Mutations of a minibinder against a mycobacterial quinol monooxygenase

The site on this quinol monooxygenase from Mycobacteriaceae posed a problem of mixed chemistry. Alanines, phenylalanines and a proline formed a largely nonpolar surface, interspersed with acidic side chains. A binder had to cover the nonpolar groups while leaving the carboxylates access to water or to polar partners.

Target sequence: MGVTVVLELKIKPESVAAARDIFRRALADTRAFPGNLGTDVLVDETDEDHWLIYELWESVAHDEAYRAFRAGEGKLTEVPALLTAPPVKTRYTTSDV

Starting binder sequence: GKLSKEELKILADVFQFTLSKNYGIKFSPEEADELLEIIEKIYAKKEGIETFKNLFSELTEYYKEFIKEYGKNKSAKEFLAFVKKKLQ

The 88-residue minibinder met the target through its first and third helices. In helix 1, binder Ile10 rested on target Ala61 and His62, Phe17 lay against the patch around target Phe33, and Lys21 formed a salt bridge with target Asp29. In helix 3, binder Phe52 covered target Ala65 and Ala68. All structures and binding outcomes were computational predictions, and none was measured. Each mutation was made in the best design so far, called the parent sequence, and compared with it.

Trial 1. T60G lowered the predicted affinity. Binder Thr60, in helix 3, had only grazed target Glu73, and glycine made no persistent contact with the target. The cost may have come from losing that marginal contact or from placing a flexible residue within a helix. The starting design remained the parent sequence.

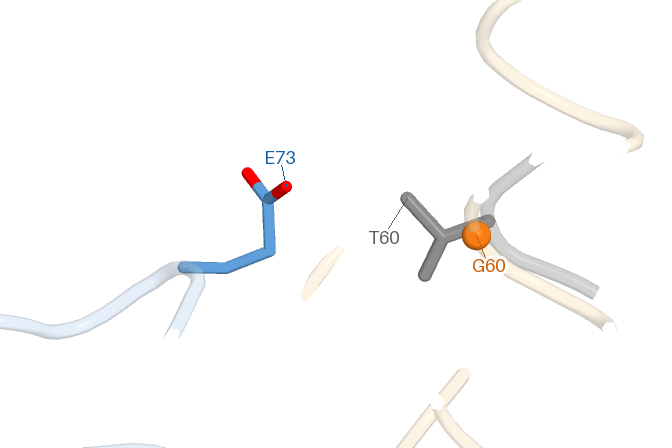
Close-up of T60G near target Glu73, with the old side chain in gray, the new one in orange and target residues in blue. Dashes in these pictures mark polar contacts in a single prediction; only those that persist from model to model count as bonds in the text.

Trial 2. V14G outperformed the parent sequence in silico by a wide margin. Binder Val14, in helix 1, had packed against target Phe33, whereas glycine only brushed Phe33 and Pro34. New contacts appeared elsewhere: binder Tyr23 hydrogen-bonded to target Glu73, and binder Phe52 reached target Ala61 and Glu64. Removing the side chain probably let the binder settle into a better fit. V14G was carried forward into the parent sequence.

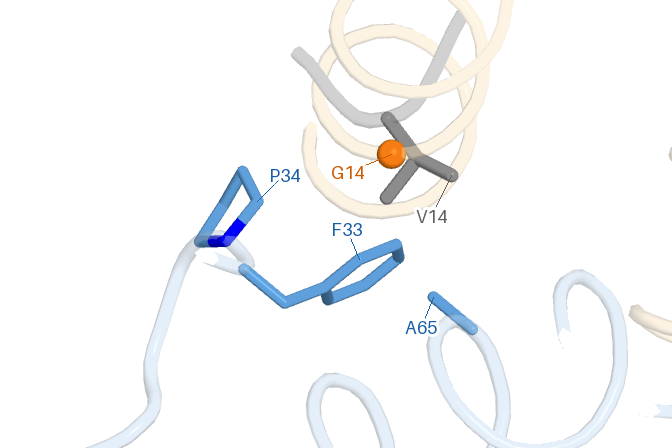
Close-up of V14G with target Phe33, Pro34 and Ala65.

Trial 3. K53N left the predicted affinity essentially unchanged. In helix 3, binder Lys53 had rested on target Ala71; the shorter asparagine lay against Ala68 instead, and binder Asn22 gained packing against target Glu73. Neither the length nor the charge of lysine appeared necessary here. The mutation was not adopted.

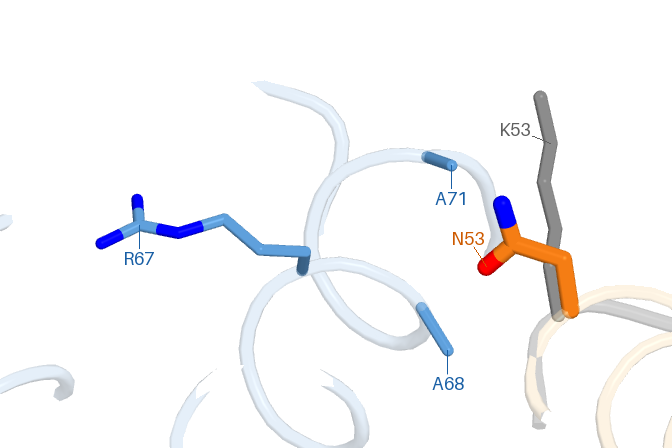
Close-up of K53N with target Arg67, Ala68 and Ala71.

Trial 4. With I10L, the design was expected to be a much weaker binder. Binder Ile10 had packed against target Ala61 and His62, but the leucine variant yielded no reliable bound structure, so its contacts could not be assessed. The two residues are isomers with different branch points, which suggested a sensitivity to shape. Ile10 was retained.

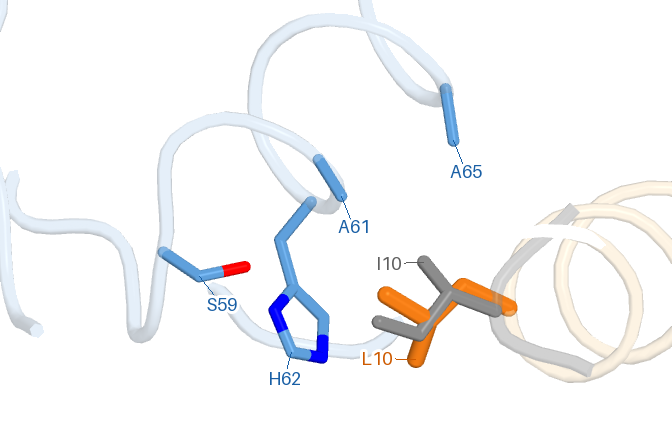
Close-up of I10L with target Ser59, Ala61, His62 and Ala65.

Trial 5. G14M sharply lowered the predicted affinity. Where glycine had hardly met the target, methionine packed against target Phe33, Ala65, Ala68 and Phe69. However, binder Asn22 lost its hydrogen bond to the backbone of target Glu73, binder Tyr23 lost its bond to the same residue, and binder Phe56 left target Ala68 and gained contact with Glu73. The added bulk seemed to displace the binder, and Gly14 was kept.

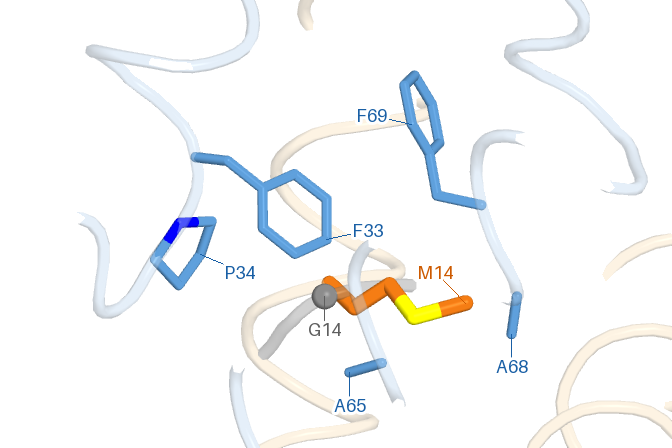
Close-up of G14M with target Phe33, Pro34, Ala65, Ala68 and Phe69.

Trial 6. E7L underperformed badly in silico. Binder Glu7, early in helix 1, had made only glancing contact with target Ala61, and leucine did the same. The contacts did not explain the loss, although a nonpolar side chain would gain little at a position so lightly buried by the target. The parent sequence was unchanged.

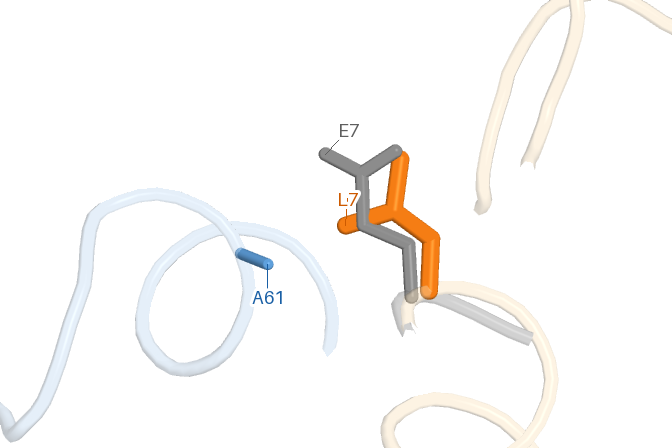
Close-up of E7L near target Ala61.

Trial 7. For E7S, the predicted affinity was lower than that of the parent sequence. Serine, like glutamate, just skimmed target Ala61, so the contacts again offered no explanation. Since both a nonpolar and a small polar replacement fared worse, glutamate may have contributed through its charge or by supporting the binder's own helix. Glu7 stayed.

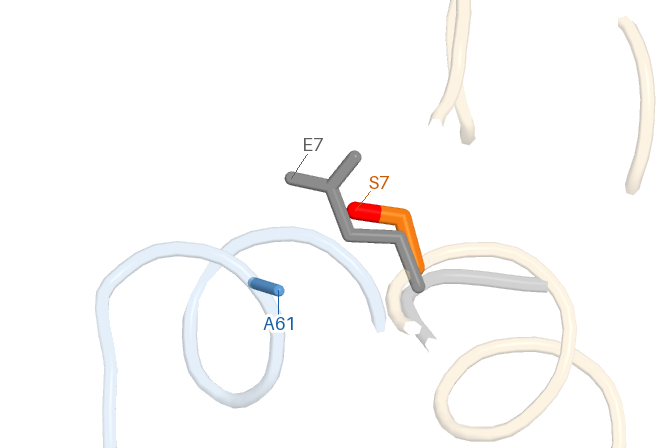
Close-up of E7S near target Ala61.

Trial 8. F17L was expected to make a far weaker binder. The ring of binder Phe17 had spanned target Asp29, Ala32, Phe33, Pro34 and Phe69, and with leucine no dependable complex was predicted. A smaller aliphatic side chain presumably could not cover this patch as a flat aromatic ring did. The mutation was discarded.

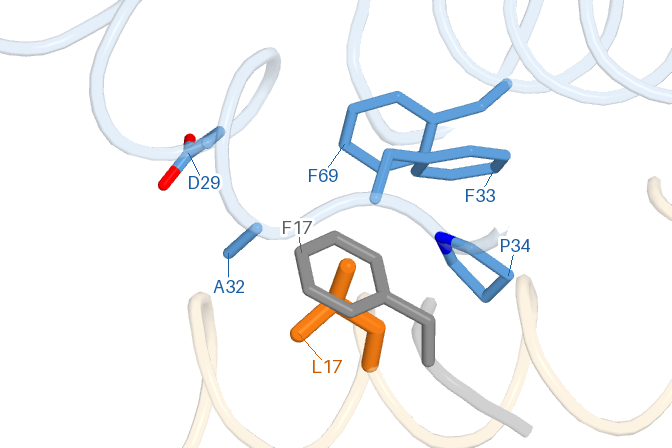
Close-up of F17L with target Asp29, Ala32, Phe33, Pro34 and Phe69.

Trial 9. F17Y underperformed the parent sequence in silico. Tyrosine kept the packing against target Ala32, Phe33 and Pro34 and formed a hydrogen bond to Asp29, but it lacked phenylalanine's contact with Phe69. Accommodating the hydroxyl may have drawn the ring away from part of the nonpolar patch, at a cost the new bond did not repay. Tyrosine was not adopted.

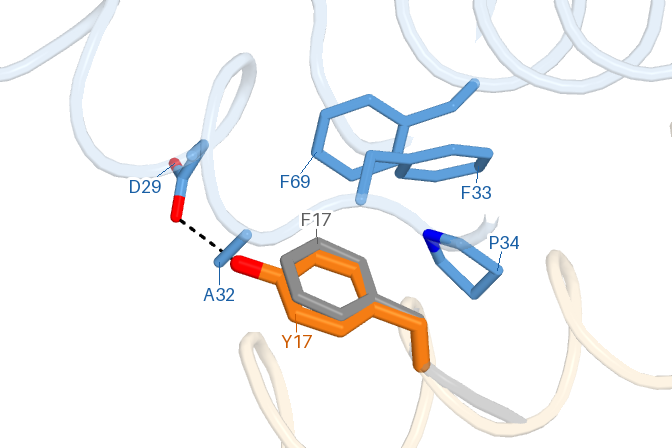
Close-up of F17Y with target Asp29, Ala32, Phe33, Pro34 and Phe69.

Trial 10. D13F gave a lower predicted affinity. Binder Asp13, in helix 1, had lain against target Pro34, and phenylalanine did so too without reaching any new partner. Aromatic rings often pack well on proline, but here the larger nonpolar surface brought no benefit. The contacts left the decline unexplained, and Asp13 was kept.

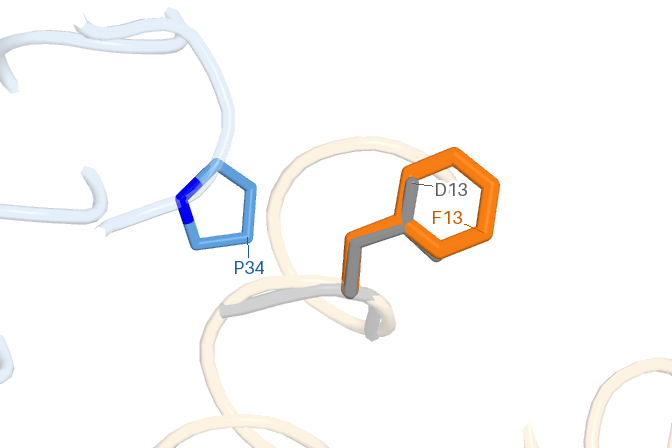
Close-up of D13F beside target Pro34.

Trial 11. The I10T variant was expected to be a weaker binder than the parent sequence. Threonine preserved both the β-branching of isoleucine and its contacts with target Ala61 and His62. Being smaller and more polar, it probably buried less nonpolar surface there, so branching alone seemed insufficient. The parent sequence kept Ile10.

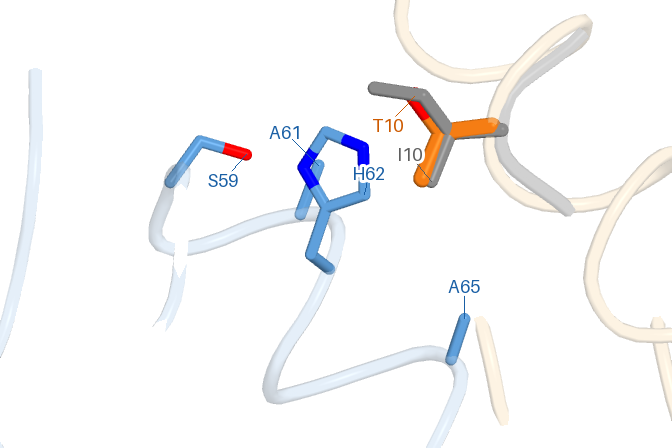
Close-up of I10T with target Ser59, Ala61, His62 and Ala65.

Trial 12. F56V caused a large fall in predicted affinity. Binder Phe56, in helix 3, had packed against target Ala68 and Phe69. Valine still touched both, but binder Phe17 lost its own contact with target Phe69. This suggested that the two binder rings formed a joint cluster around Phe69, which loosened when one was replaced by a small side chain. Phe56 was retained.

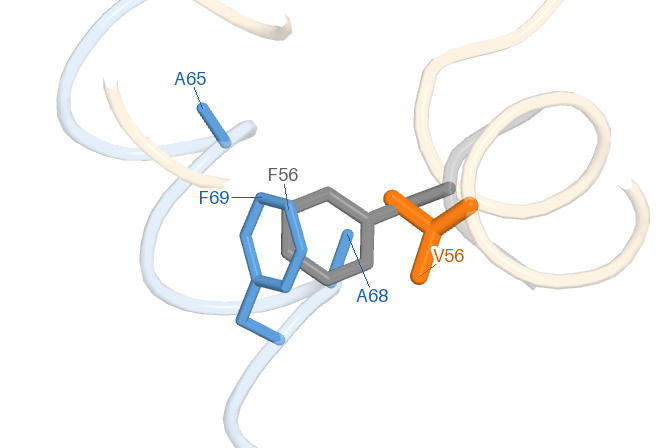
Close-up of F56V with target Ala65, Ala68 and Phe69.

Trial 13. G14W lowered the predicted affinity. Unlike glycine, tryptophan packed against target Phe33, Ala68 and Phe69. Meanwhile, binder Thr18 lost contact with target Phe69, binder Asn22 and Tyr23 lost their hydrogen bonds to target Glu73, and binder Glu7 came close to the like-charged target Glu64. As with methionine, local packing apparently came at the expense of the overall fit. The mutation was not kept.

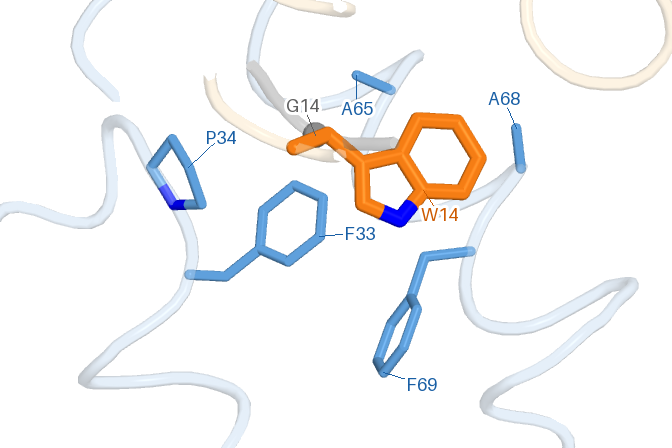
Close-up of G14W with target Phe33, Pro34, Ala65, Ala68 and Phe69.

Trial 14. G14Y fell far below the parent sequence in predicted affinity. Glycine had sat lightly beside target Phe33 and Pro34, whereas the tyrosine variant could not be placed on the target with confidence. Every side chain tried here thus did worse than glycine, consistent with a shortage of room, although the penalty did not simply follow size. Gly14 remained.

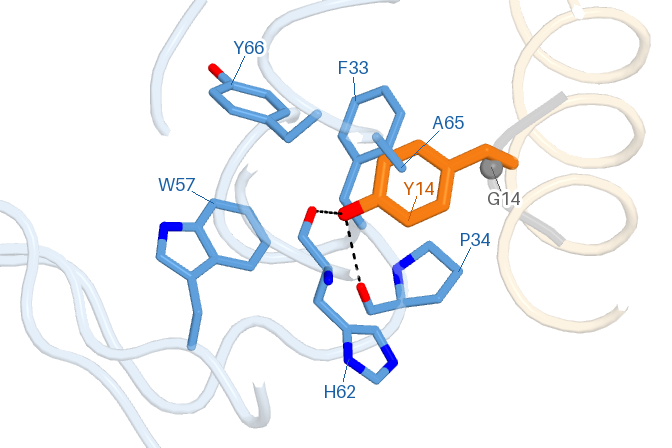
Close-up of G14Y with target Phe33, Pro34, Trp57, His62, Ala65 and Tyr66.

Trial 15. I10F underperformed in silico. Phenylalanine packed against target Ala61 and His62, as isoleucine had, and binder Glu7 came into firmer contact with Ala61, so no lost contact accounted for the result. Together with leucine and threonine, it suggested that the position favored isoleucine's particular combination of size, shape and hydrophobicity. Ile10 was again retained.

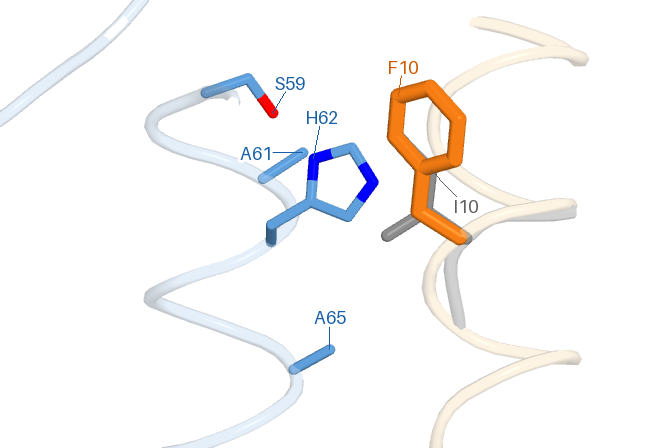
Close-up of I10F with target Ser59, Ala61, His62 and Ala65.

Trial 16. K53A performed about as well as the parent sequence in silico. Alanine gave up the contact of binder Lys53 with target Ala71 and only brushed Ala68. In agreement with the asparagine variant, this implied that the side chain contributed little to the modelled interaction. With no gain to carry forward, Lys53 stayed.

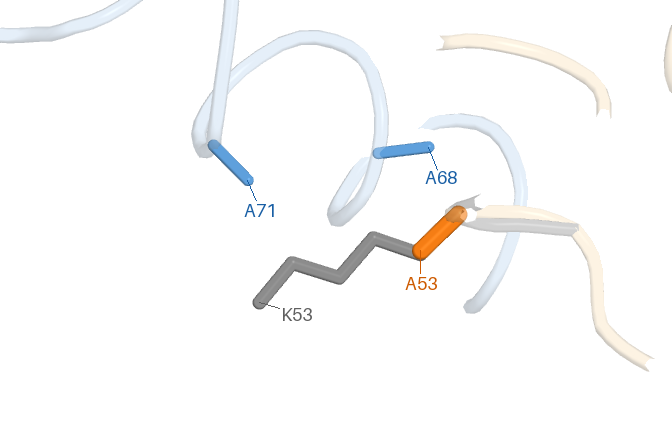
Close-up of K53A with target Ala68 and Ala71.

Trial 17. With Y23K, the design was expected to be a weaker binder. Binder Tyr23, in helix 1, had hydrogen-bonded to target Glu73. Lysine formed a salt bridge with that residue instead, but the existing bridge from binder Lys64 to Glu73 disappeared. The two lysines probably competed for the carboxylate, so the tyrosine bond was lost with no net gain in ion pairing. Tyr23 was kept.

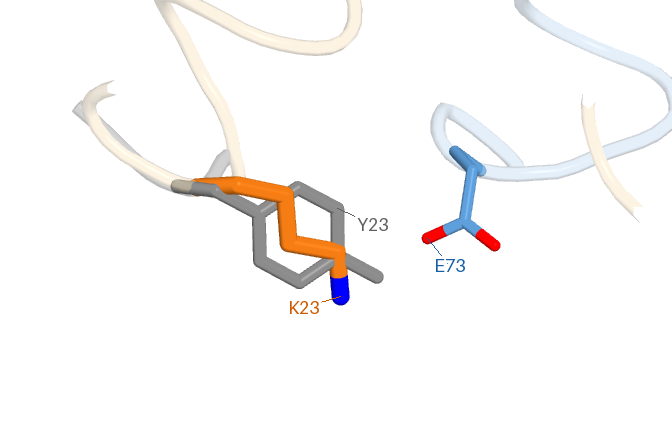
Close-up of Y23K beside target Glu73.

Trial 18. F17W raised the predicted affinity. Tryptophan preserved phenylalanine's packing against target Asp29, Ala32, Phe33, Pro34 and Phe69 and added a hydrogen bond to the backbone of Ala32, while binder Asp13 lost contact with target Pro34. The indole probably suited the patch because its NH could donate to a backbone carbonyl without giving up Phe69, as tyrosine had done. F17W was carried forward.

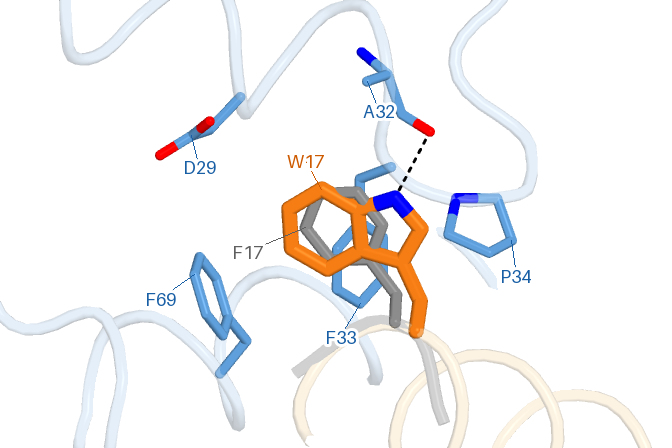
Close-up of F17W with target Asp29, Ala32, Phe33, Pro34 and Phe69.

The best design overall was V14G+F17W. It was expected to be a much stronger binder than the starting design, and its interface was predicted with confidence.

Final binder sequence: GKLSKEELKILADGFQWTLSKNYGIKFSPEEADELLEIIEKIYAKKEGIETFKNLFSELTEYYKEFIKEYGKNKSAKEFLAFVKKKLQ

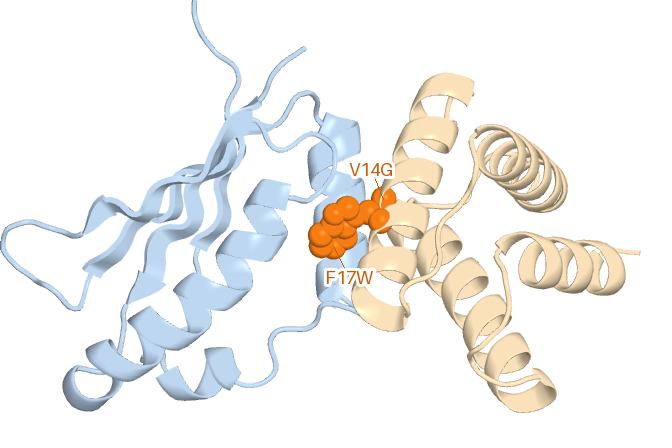
The whole final complex, with the target in pale blue, the binder in pale orange and the changes from the start, V14G+F17W, as orange spheres.

Against this target, the predictions favored large aromatic residues around target Phe33 and Phe69, with open space beside them. Binder position 17 did best with tryptophan, which covered the nonpolar patch and bonded to the backbone of target Ala32. Position 56 preferred phenylalanine to valine against target Ala68 and Phe69, position 10 preferred isoleucine against target Ala61 and His62, and position 14 did best with no side chain at all. Binder Phe52 also covered target Ala61, Glu64 and Ala65, although it was never varied.

The acidic residues were met by polar partners. Binder Lys21 paired with target Asp29, while target Glu73 received hydrogen bonds from binder Asn22 and Tyr23, a salt bridge from Lys64 and packing from Thr18 and Thr60. Of these binder residues, only Tyr23 and Thr60 were tested, and both were better kept. Position 53 tolerated both replacements tried. The predictions argued against bulk at position 14, small aliphatic substitutes for the rings at 17 and 56, tyrosine at 17, a competing lysine beside target Glu73, and nonpolar replacements for binder Glu7 and Asp13. They favored side chains that preserved the fit of the whole interface over those that merely added local contacts.